The target is the NADH:ubiquinone oxidoreductase 30kDa subunit domain-containing protein from unclassified Candidatus Omnitrophota.

Target sequence, possibly a single domain: MTIDEIIKNISDRFQSKILNINKSSQKRAYLDIYPKDITEIARYIFKDMGFRFNTASGVDDFDALEILYHFSHDRSGIVISLRAMIKDRQDPHIDTITTITRSAWWIERELHELFGIEFNGNSDLRPLLLPDDWPKGVYPMRKDFPQPKRDSRKS

Starting nanobody, numbered sequentially: QVQLVESGGGSVQAGGSLRLSCAASGSTSSIIAMGWYRQAPGKQRELVAAILRFGTTVYADFVKGRFTISRDNAKNTVYLQMNSLKPEDTAVYYCKAKVVDPDDLTDDPDYWGQGTQVTVSS

Predicted structure:
Amino acid sequence: MTIDEIIKNISDRFQSKILNINKSSQKRAYLDIYPKDITEIARYIFKDMGFRFNTASGVDDFDALEILYHFSHDRSGIVISLRAMIKDRQDPHIDTITTITRSAWWIERELHELFGIEFNGNSDLRPLLLPDDWPKGVYPMRKDFPQPKRDSRKS
Amino acid sequence: QVQLVESGGGSVQAGGSLRLSCAASGSTSSIIAMGWYRQAPGKQRELVAAILRFGTTVYADFVKGRFTISRDNAKNTVYLQMNSLKPEDTAVYYCKAKVVDPDDLTDDPDYWGQGTQVTVSS
Repeated sequence: MTIDEIIKNISDRFQSKILNINKSSQKRAYLDIYPKDITEIARYIFKDMGFRFNTASGVDDFDALEILYHFSHDRSGIVISLRAMIKDRQDPHIDTITTITRSAWWIERELHELFGIEFNGNSDLRPLLLPDDWPKGVYPMRKDFPQPKRDSRKS
Repeated sequence: QVQLVESGGGSVQAGGSLRLSCAASGSTSSIIAMGWYRQAPGKQRELVAAILRFGTTVYADFVKGRFTISRDNAKNTVYLQMNSLKPEDTAVYYCKAKVVDPDDLTDDPDYWGQGTQVTVSS
């Protein structure tokens, strides 16, 4: 399959749910979606199109918290990235994809911890990287997070 | 599956510098984060700095630009450059690696080094 065939397949299936398409090369494309559609679209790419889930990454650009979900088609080397833009900075949330692939389990914990994003349907958002005494509500990858409070003891 | 070996500790006078190294071996492709923790006598182990799989760094507040974490992916080695050292920085420094186990999707074990002593005299 070529990248144009893959993009057309996804676009025909989901139509107006694909908000924008950026084909950056013959091997790489970015598809903008609403956060509410993540599970449906990711399931199709993973289950029906047979892509492998590589990883997800977070970005804070002040207008939105973005999650990019990266899927690769191993035979062609093509990578499709779903970009979900979460506009509600006060209550950022998105549906989990751990129901589709358990390989997203620790990645959602990472994004929750670093950005404060709630993953609806993931009940295992326990800490991954930050220490137990890290201030609540302080998310180190957010551009608007307050400075961590200093321990009164010298350190 | 992962072994961590720290080096670079020692004694230094206040205001001095040290560079810690942590070399990882074994199943290193499963490491998603590495970091440095420290424990002074009678105190809890605390985060100093961590580096994530895409190069993002996190620092404890007390670091405030004095320490820099970096990684050499070709060597699977993480470094902690410690400048402007204070007596309060005296501790055993431990390297940690967070690993995702591909055979157990609910398992994300931590691997620790043996620690390296840093002593800062006034």

The structures and binding changes I describe are computed predictions, not measurements.

## Trial 1

I'd call R53G with D108I a predicted loser for binding. Beforehand, the binder's Arg53 in CDR2 pairs with target Glu110, and its Asp108 in CDR3 with target Arg109 and Arg126. Removing those complementary charges may be the cost, but the variant cannot be placed reliably. The starting design stays.

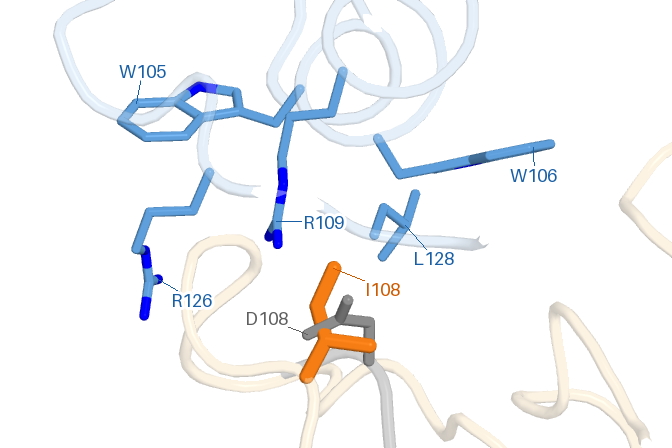
D108I near target Trp105, Arg109 and Arg126, with the old side chain gray, the new one orange and target residues blue. These views use one predicted model apiece and draw its polar contacts as dashes; only those that persist from model to model count as bonds in the text.

## Trial 2

With R53T and F54W, predicted binding is about the same, so neither is kept. Binder position 53 loses its steady contacts, while Trp54 rests against target Thr55 as phenylalanine did. The pose shifts, and a new hydrogen bond from the binder's Pro102 backbone to target Arg102 may compensate.

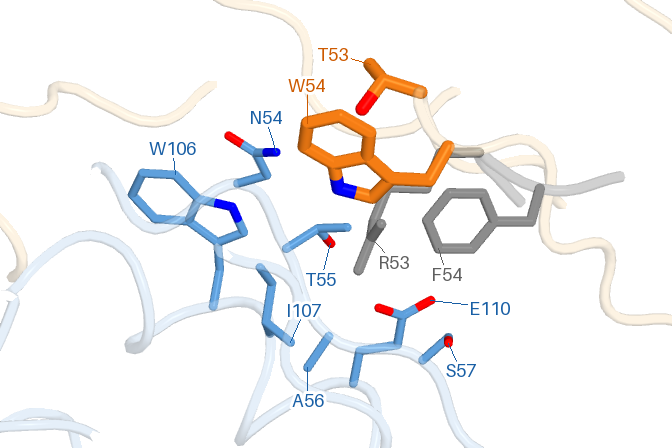
R53T and F54W near target Thr55, Trp106 and Glu110.

## Trial 3

L52Y with T56N seems to help predicted binding enormously. In CDR2, Leu52 touched target Leu114 and Leu129. In a shifted pose, tyrosine keeps both, reaches target Glu110 and Leu128, and hydrogen-bonds to Glu113. Binder Asn56 retains target Met141, adds Leu114 and hydrogen-bonds to Glu110. Both apparently suit a surface that mixes leucines with acids. I can't divide the credit, and both carry forward.

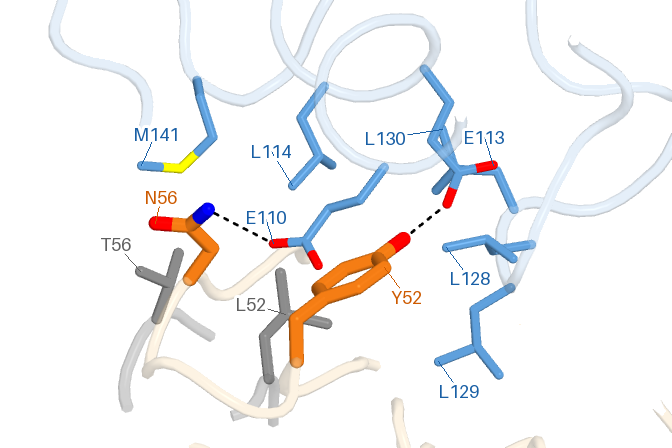
L52Y and T56N among target Glu110, Glu113, Leu114, Leu129 and Met141.

## Trial 4

The modeled complex suggests that F54G with D108N loosens binding, so we drop both. Binder position 54 gives up its packing against target Thr55. Binder Asn108 still reaches target Arg109 and Arg126, but with neutral hydrogen bonds replacing salt bridges. Either loss could matter.

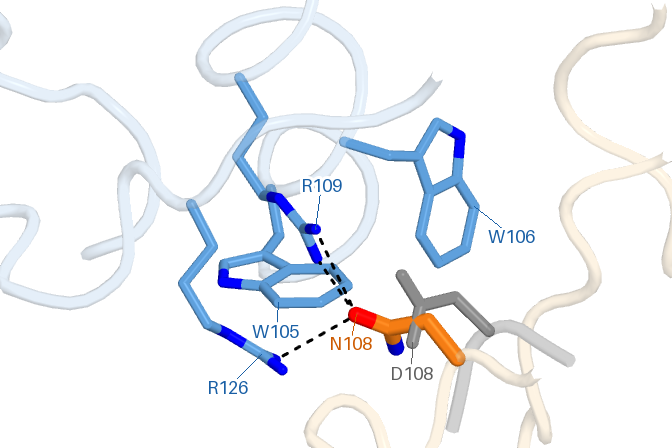
D108N beside target Trp105, Arg109 and Arg126.

## Trial 5

Against the best design so far, N56V with L105F loses on predicted affinity. Binder Val56 keeps target Met141, but its side chain cannot hydrogen-bond to Glu110, and nearby packing thins. In CDR3, Phe105 adds contacts with target Ser103 and Trp105, apparently without making up the difference.

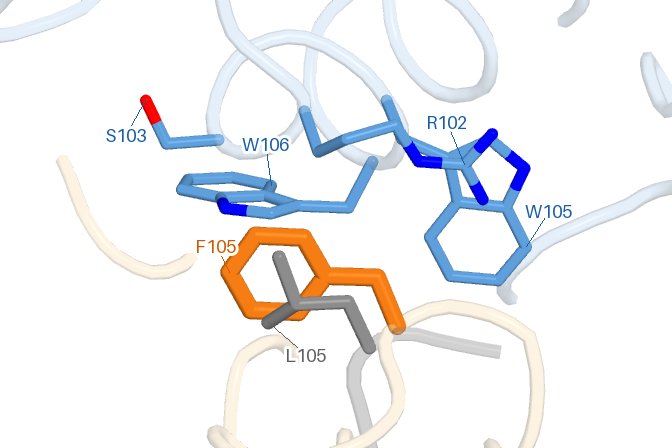
L105F beside target Arg102, Ser103 and Trp105.

## Trial 6

I'd call Y52P with D107E a heavy loser in the prediction. No trustworthy pose emerges. Binder Asp107 had no stable contact to lose, so I suspect the proline, which removes tyrosine's broad packing and its bond to target Glu113, and may distort CDR2.

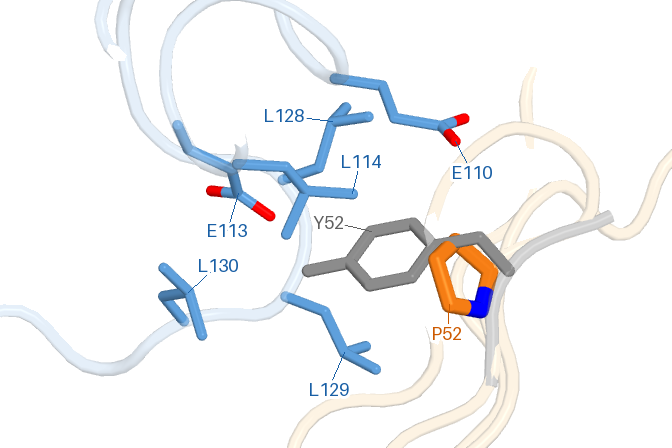
Y52P laid onto the earlier design's pose, near target Glu113, Leu114 and Leu129.

## Trial 7

With G35S in place, expected binding is much the same, and glycine stays. Either residue at this CDR1 position only grazes target Leu129. Elsewhere, binder Val100 gains target Trp105, while binder Tyr37 and Lys96 lose contacts with target Leu129, perhaps an even trade.

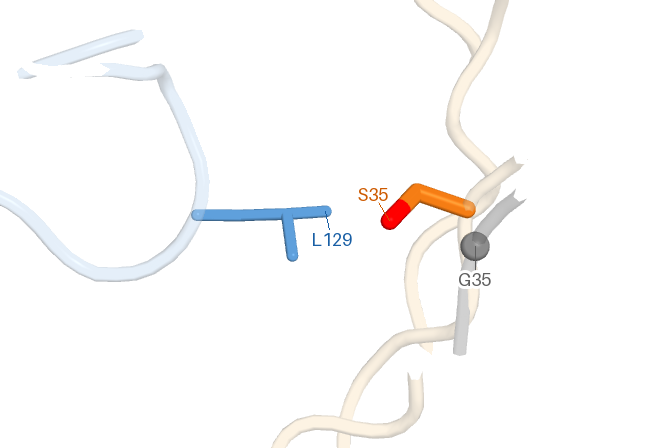
G35S beside target Leu129.

## Trial 8

F54V with Y59W seems to hurt modeled binding. The pose shifts, with binder position 54 exchanging target Thr55 for Ile107, and binder Trp59 reaching target Pro148. Binder Val58 also leaves target Trp134. These exchanges don't reveal which CDR2 mutation is responsible.

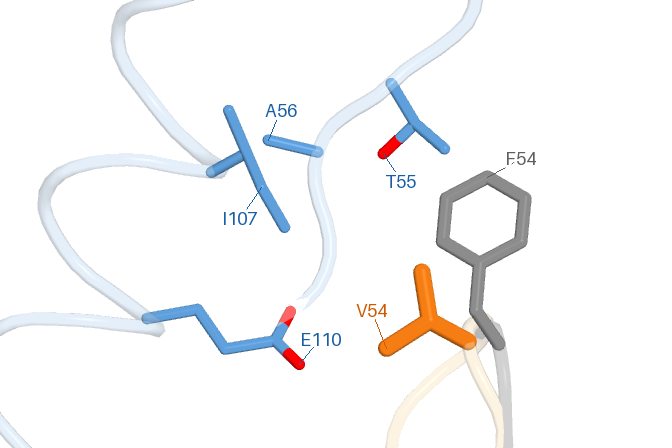
F54V near target Thr55, Ile107 and Glu110.

## Trial 9

The modeled complex suggests that N56R alone greatly loosens binding. Yet the binder's new arginine forms a salt bridge with target Glu110 and still touches Leu114 and Met141. Binder Val58, however, loses target Leu130 and Trp134. My inference is that the long side chain disturbs neighboring packing, so complementary charge alone isn't enough.

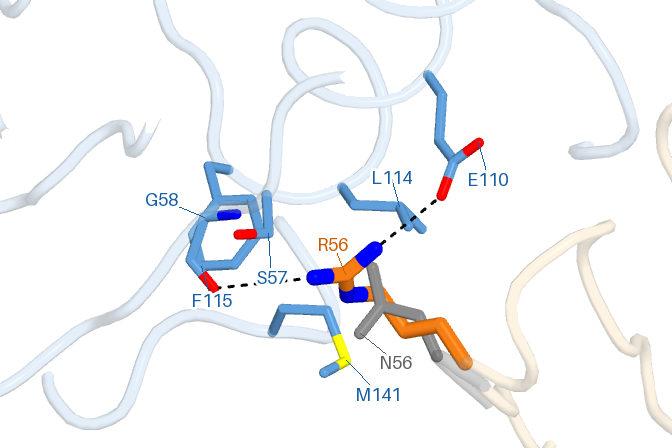
N56R among target Glu110, Leu114 and Met141.

## Trial 10

Against the best design so far, Y52F with N56F loses on computed affinity. Neither phenylalanine has a polar tip, and the hydrogen bonds to target Glu113 and Glu110 disappear. The binder shifts, its Phe56 lying against target Pro140, Met141 and Gln147, and its framework Tyr37 releasing the backbone of target Leu129. New contacts elsewhere apparently cannot replace those polar anchors.

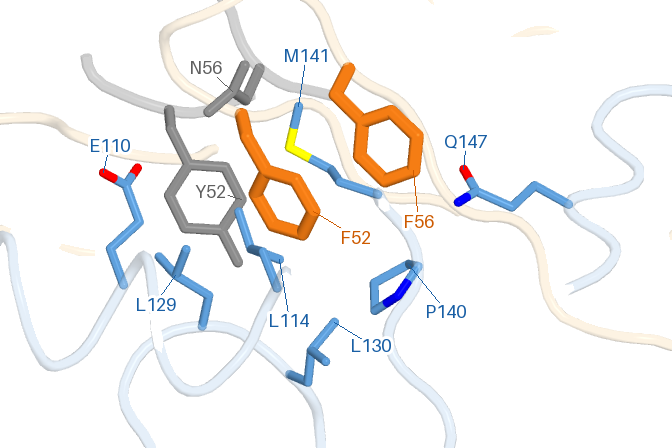
Y52F and N56F near target Glu110, Leu114, Leu129, Pro140 and Met141.

## Trial 11

I'd call A33Y with N56K a predicted loser by a wide margin. In CDR1, Tyr33 keeps alanine's contact with target Leu129, adds Leu128 and hydrogen-bonds to Glu110. Binder Lys56, though, loses target Glu110 and Leu114, keeping only Met141. A long cation again looks ill-suited there, although the bulky tyrosine may contribute.

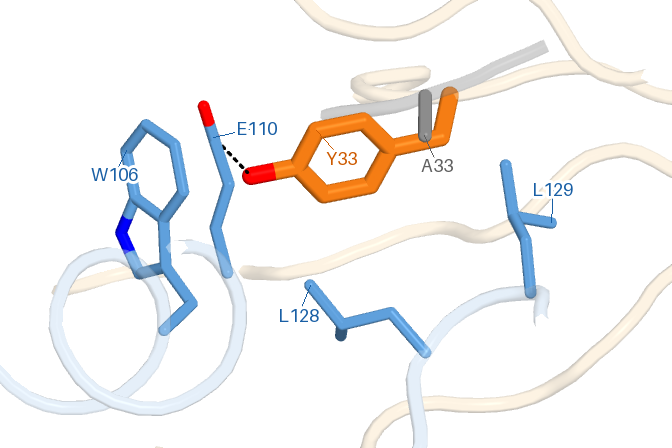
A33Y near target Glu110, Leu128 and Leu129.

## Trial 12

With L105V, the binder is predicted to hold on about equally well, so leucine stays. This CDR3 side chain trades target Arg102 for Trp105, plausibly swapping one modest packing contact for another.

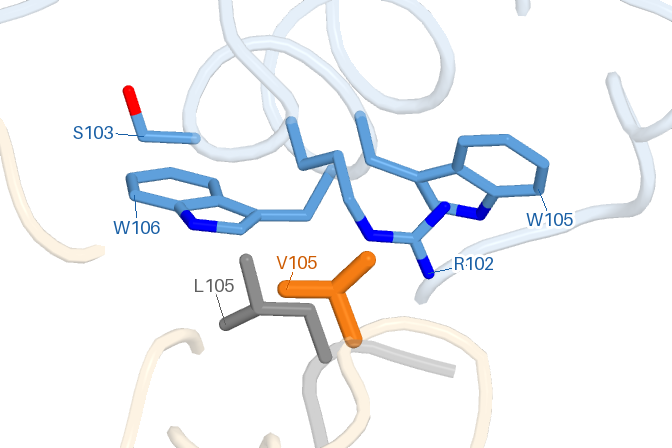
L105V near target Arg102 and Trp105.

## Trial 13

F54S with V58I seems to help predicted binding, and both CDR2 mutations carry forward. Binder Ser54 replaces ring packing against target Thr55 with a hydrogen bond to Glu110. The larger Ile58 keeps target Pro140 and moves from Leu130 and Trp134 to Leu114 and Met141. The gain could come from another donor for the acid, a better hydrophobic fit, or both.

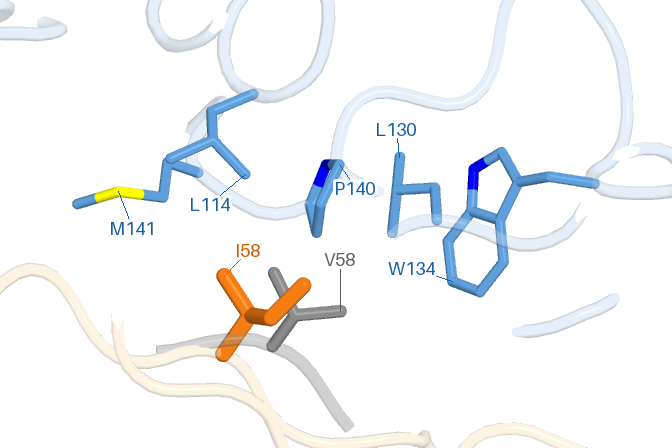
V58I among target Leu114, Leu130, Trp134, Pro140 and Met141.

## Trial 14

The modeled complex suggests that Y52E with T106Y sharply loosens binding. Binder Glu52 sheds much of tyrosine's packing and puts a negative charge beside target Glu110 and Glu113. Repulsion is a likely cause, though the CDR3 mutation, which lays Tyr106 against target Asp124, may also matter.

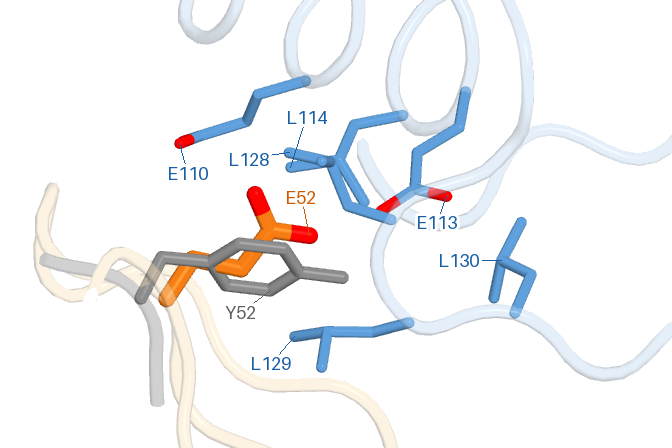
Y52E near target Glu110, Glu113 and Leu129.

## Trial 15

Against the best design so far, I51F with K96E loses on predicted affinity. In CDR2, Ile51 only brushed target Leu129, and phenylalanine finds no lasting contact. In CDR3, position 96 touches that leucine with either charge. The contacts don't explain this loss.

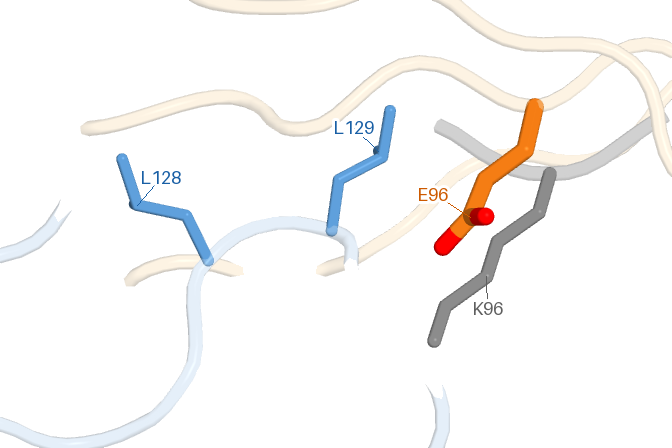
K96E beside target Leu128 and Leu129.

## Trial 16

I'd call I32L a predicted winner, and it carries forward. This CDR1 residue keeps target Leu128 but switches from target Trp106 to Trp105, which binder Val100 now touches too. The side chain keeps its size and moves its branch point, so I read this as better shape matching.

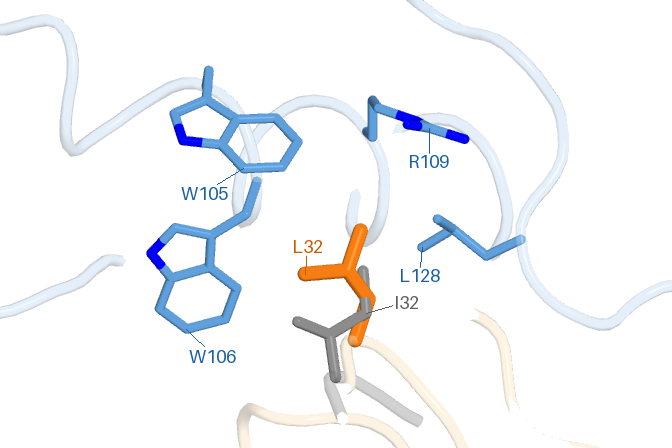
I32L among target Trp105, Trp106 and Leu128.

## Trial 17

With R53S and T106Y, the binder is expected to bind less well. Its Arg53 lay against target Trp106, whereas the short serine merely skims Glu110. Binder Tyr106 keeps its backbone bond to target Arg126 and adds Trp105 and Asp124. However, binder Val100 loses target Trp105, and binder Leu105 loses its backbone bond to target Arg126. Either mutation could be responsible.

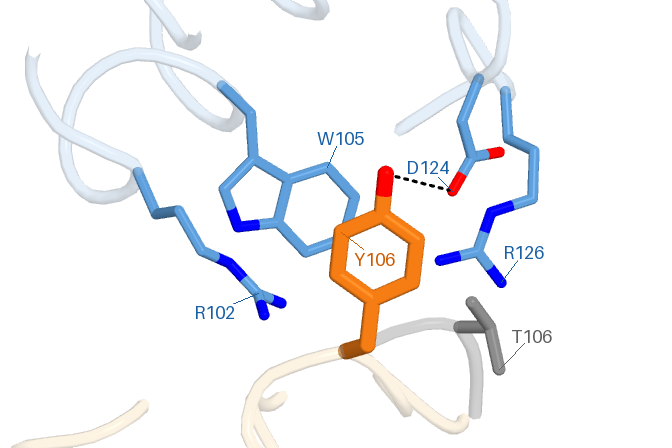
T106Y near target Trp105, Asp124 and Arg126.

## Trial 18

R53S with T106A seems to hurt predicted binding too. Binder Ala106 preserves the backbone bond to target Arg126, but binder positions 53 and 100 again lose target Trp106 and Trp105, respectively. That points toward R53S, although it is never tested alone, and threonine was tolerated there alongside F54W in an earlier design.

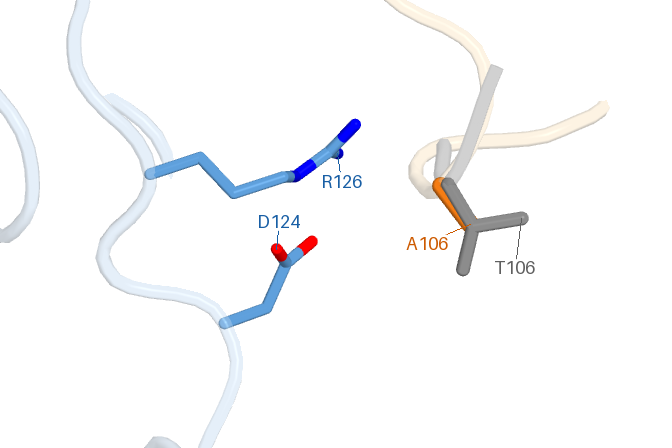
T106A beside target Asp124 and Arg126.

## What this target wants

The best design overall carries I32L, L52Y, F54S, T56N and V58I, and is predicted to bind far better than the start, with a confidently modeled interface.

Its sequence is: QVQLVESGGGSVQAGGSLRLSCAASGSTSSILAMGWYRQAPGKQRELVAAIYRSGNTIYADFVKGRFTISRDNAKNTVYLQMNSLKPEDTAVYYCKAKVVDPDDLTDDPDYWGQGTQVTVSS

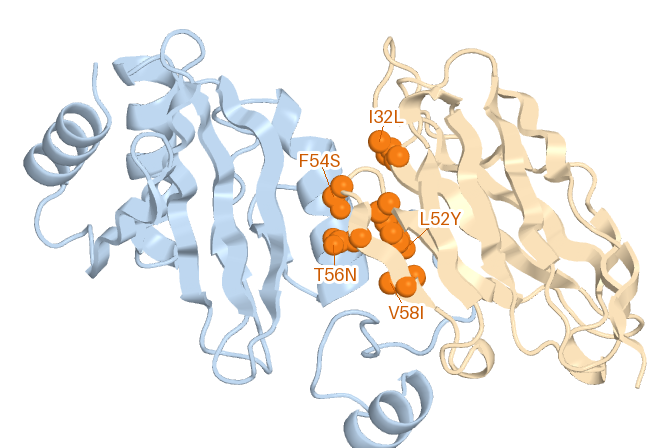
The whole final complex, with the target pale blue, the binder pale orange and side chains that differ from the start as orange spheres.

The predictions favor a CDR2 that covers the target's hydrophobic residues while donating hydrogen bonds to its glutamates. That means tyrosine at binder position 52 for target Glu113 and the surrounding leucines, and compact, neutral donors, Ser54 and Asn56, for target Glu110.

Around that center, they favor aliphatic packing: binder Leu32 and Val100 against target Trp105, and binder Ile58 against target Leu114 and Pro140. With less direct evidence, they support keeping binder Arg53 against target Trp106, binder Tyr37 bonded to the backbone of target Leu129, and an acid at binder position 108 for target Arg109 and Arg126.

They disfavor proline or negative charge at binder position 52, and long cations or purely hydrophobic side chains at 56, though most of those mutations came in pairs. Above all, they favor polar contacts that leave the neighboring packing intact.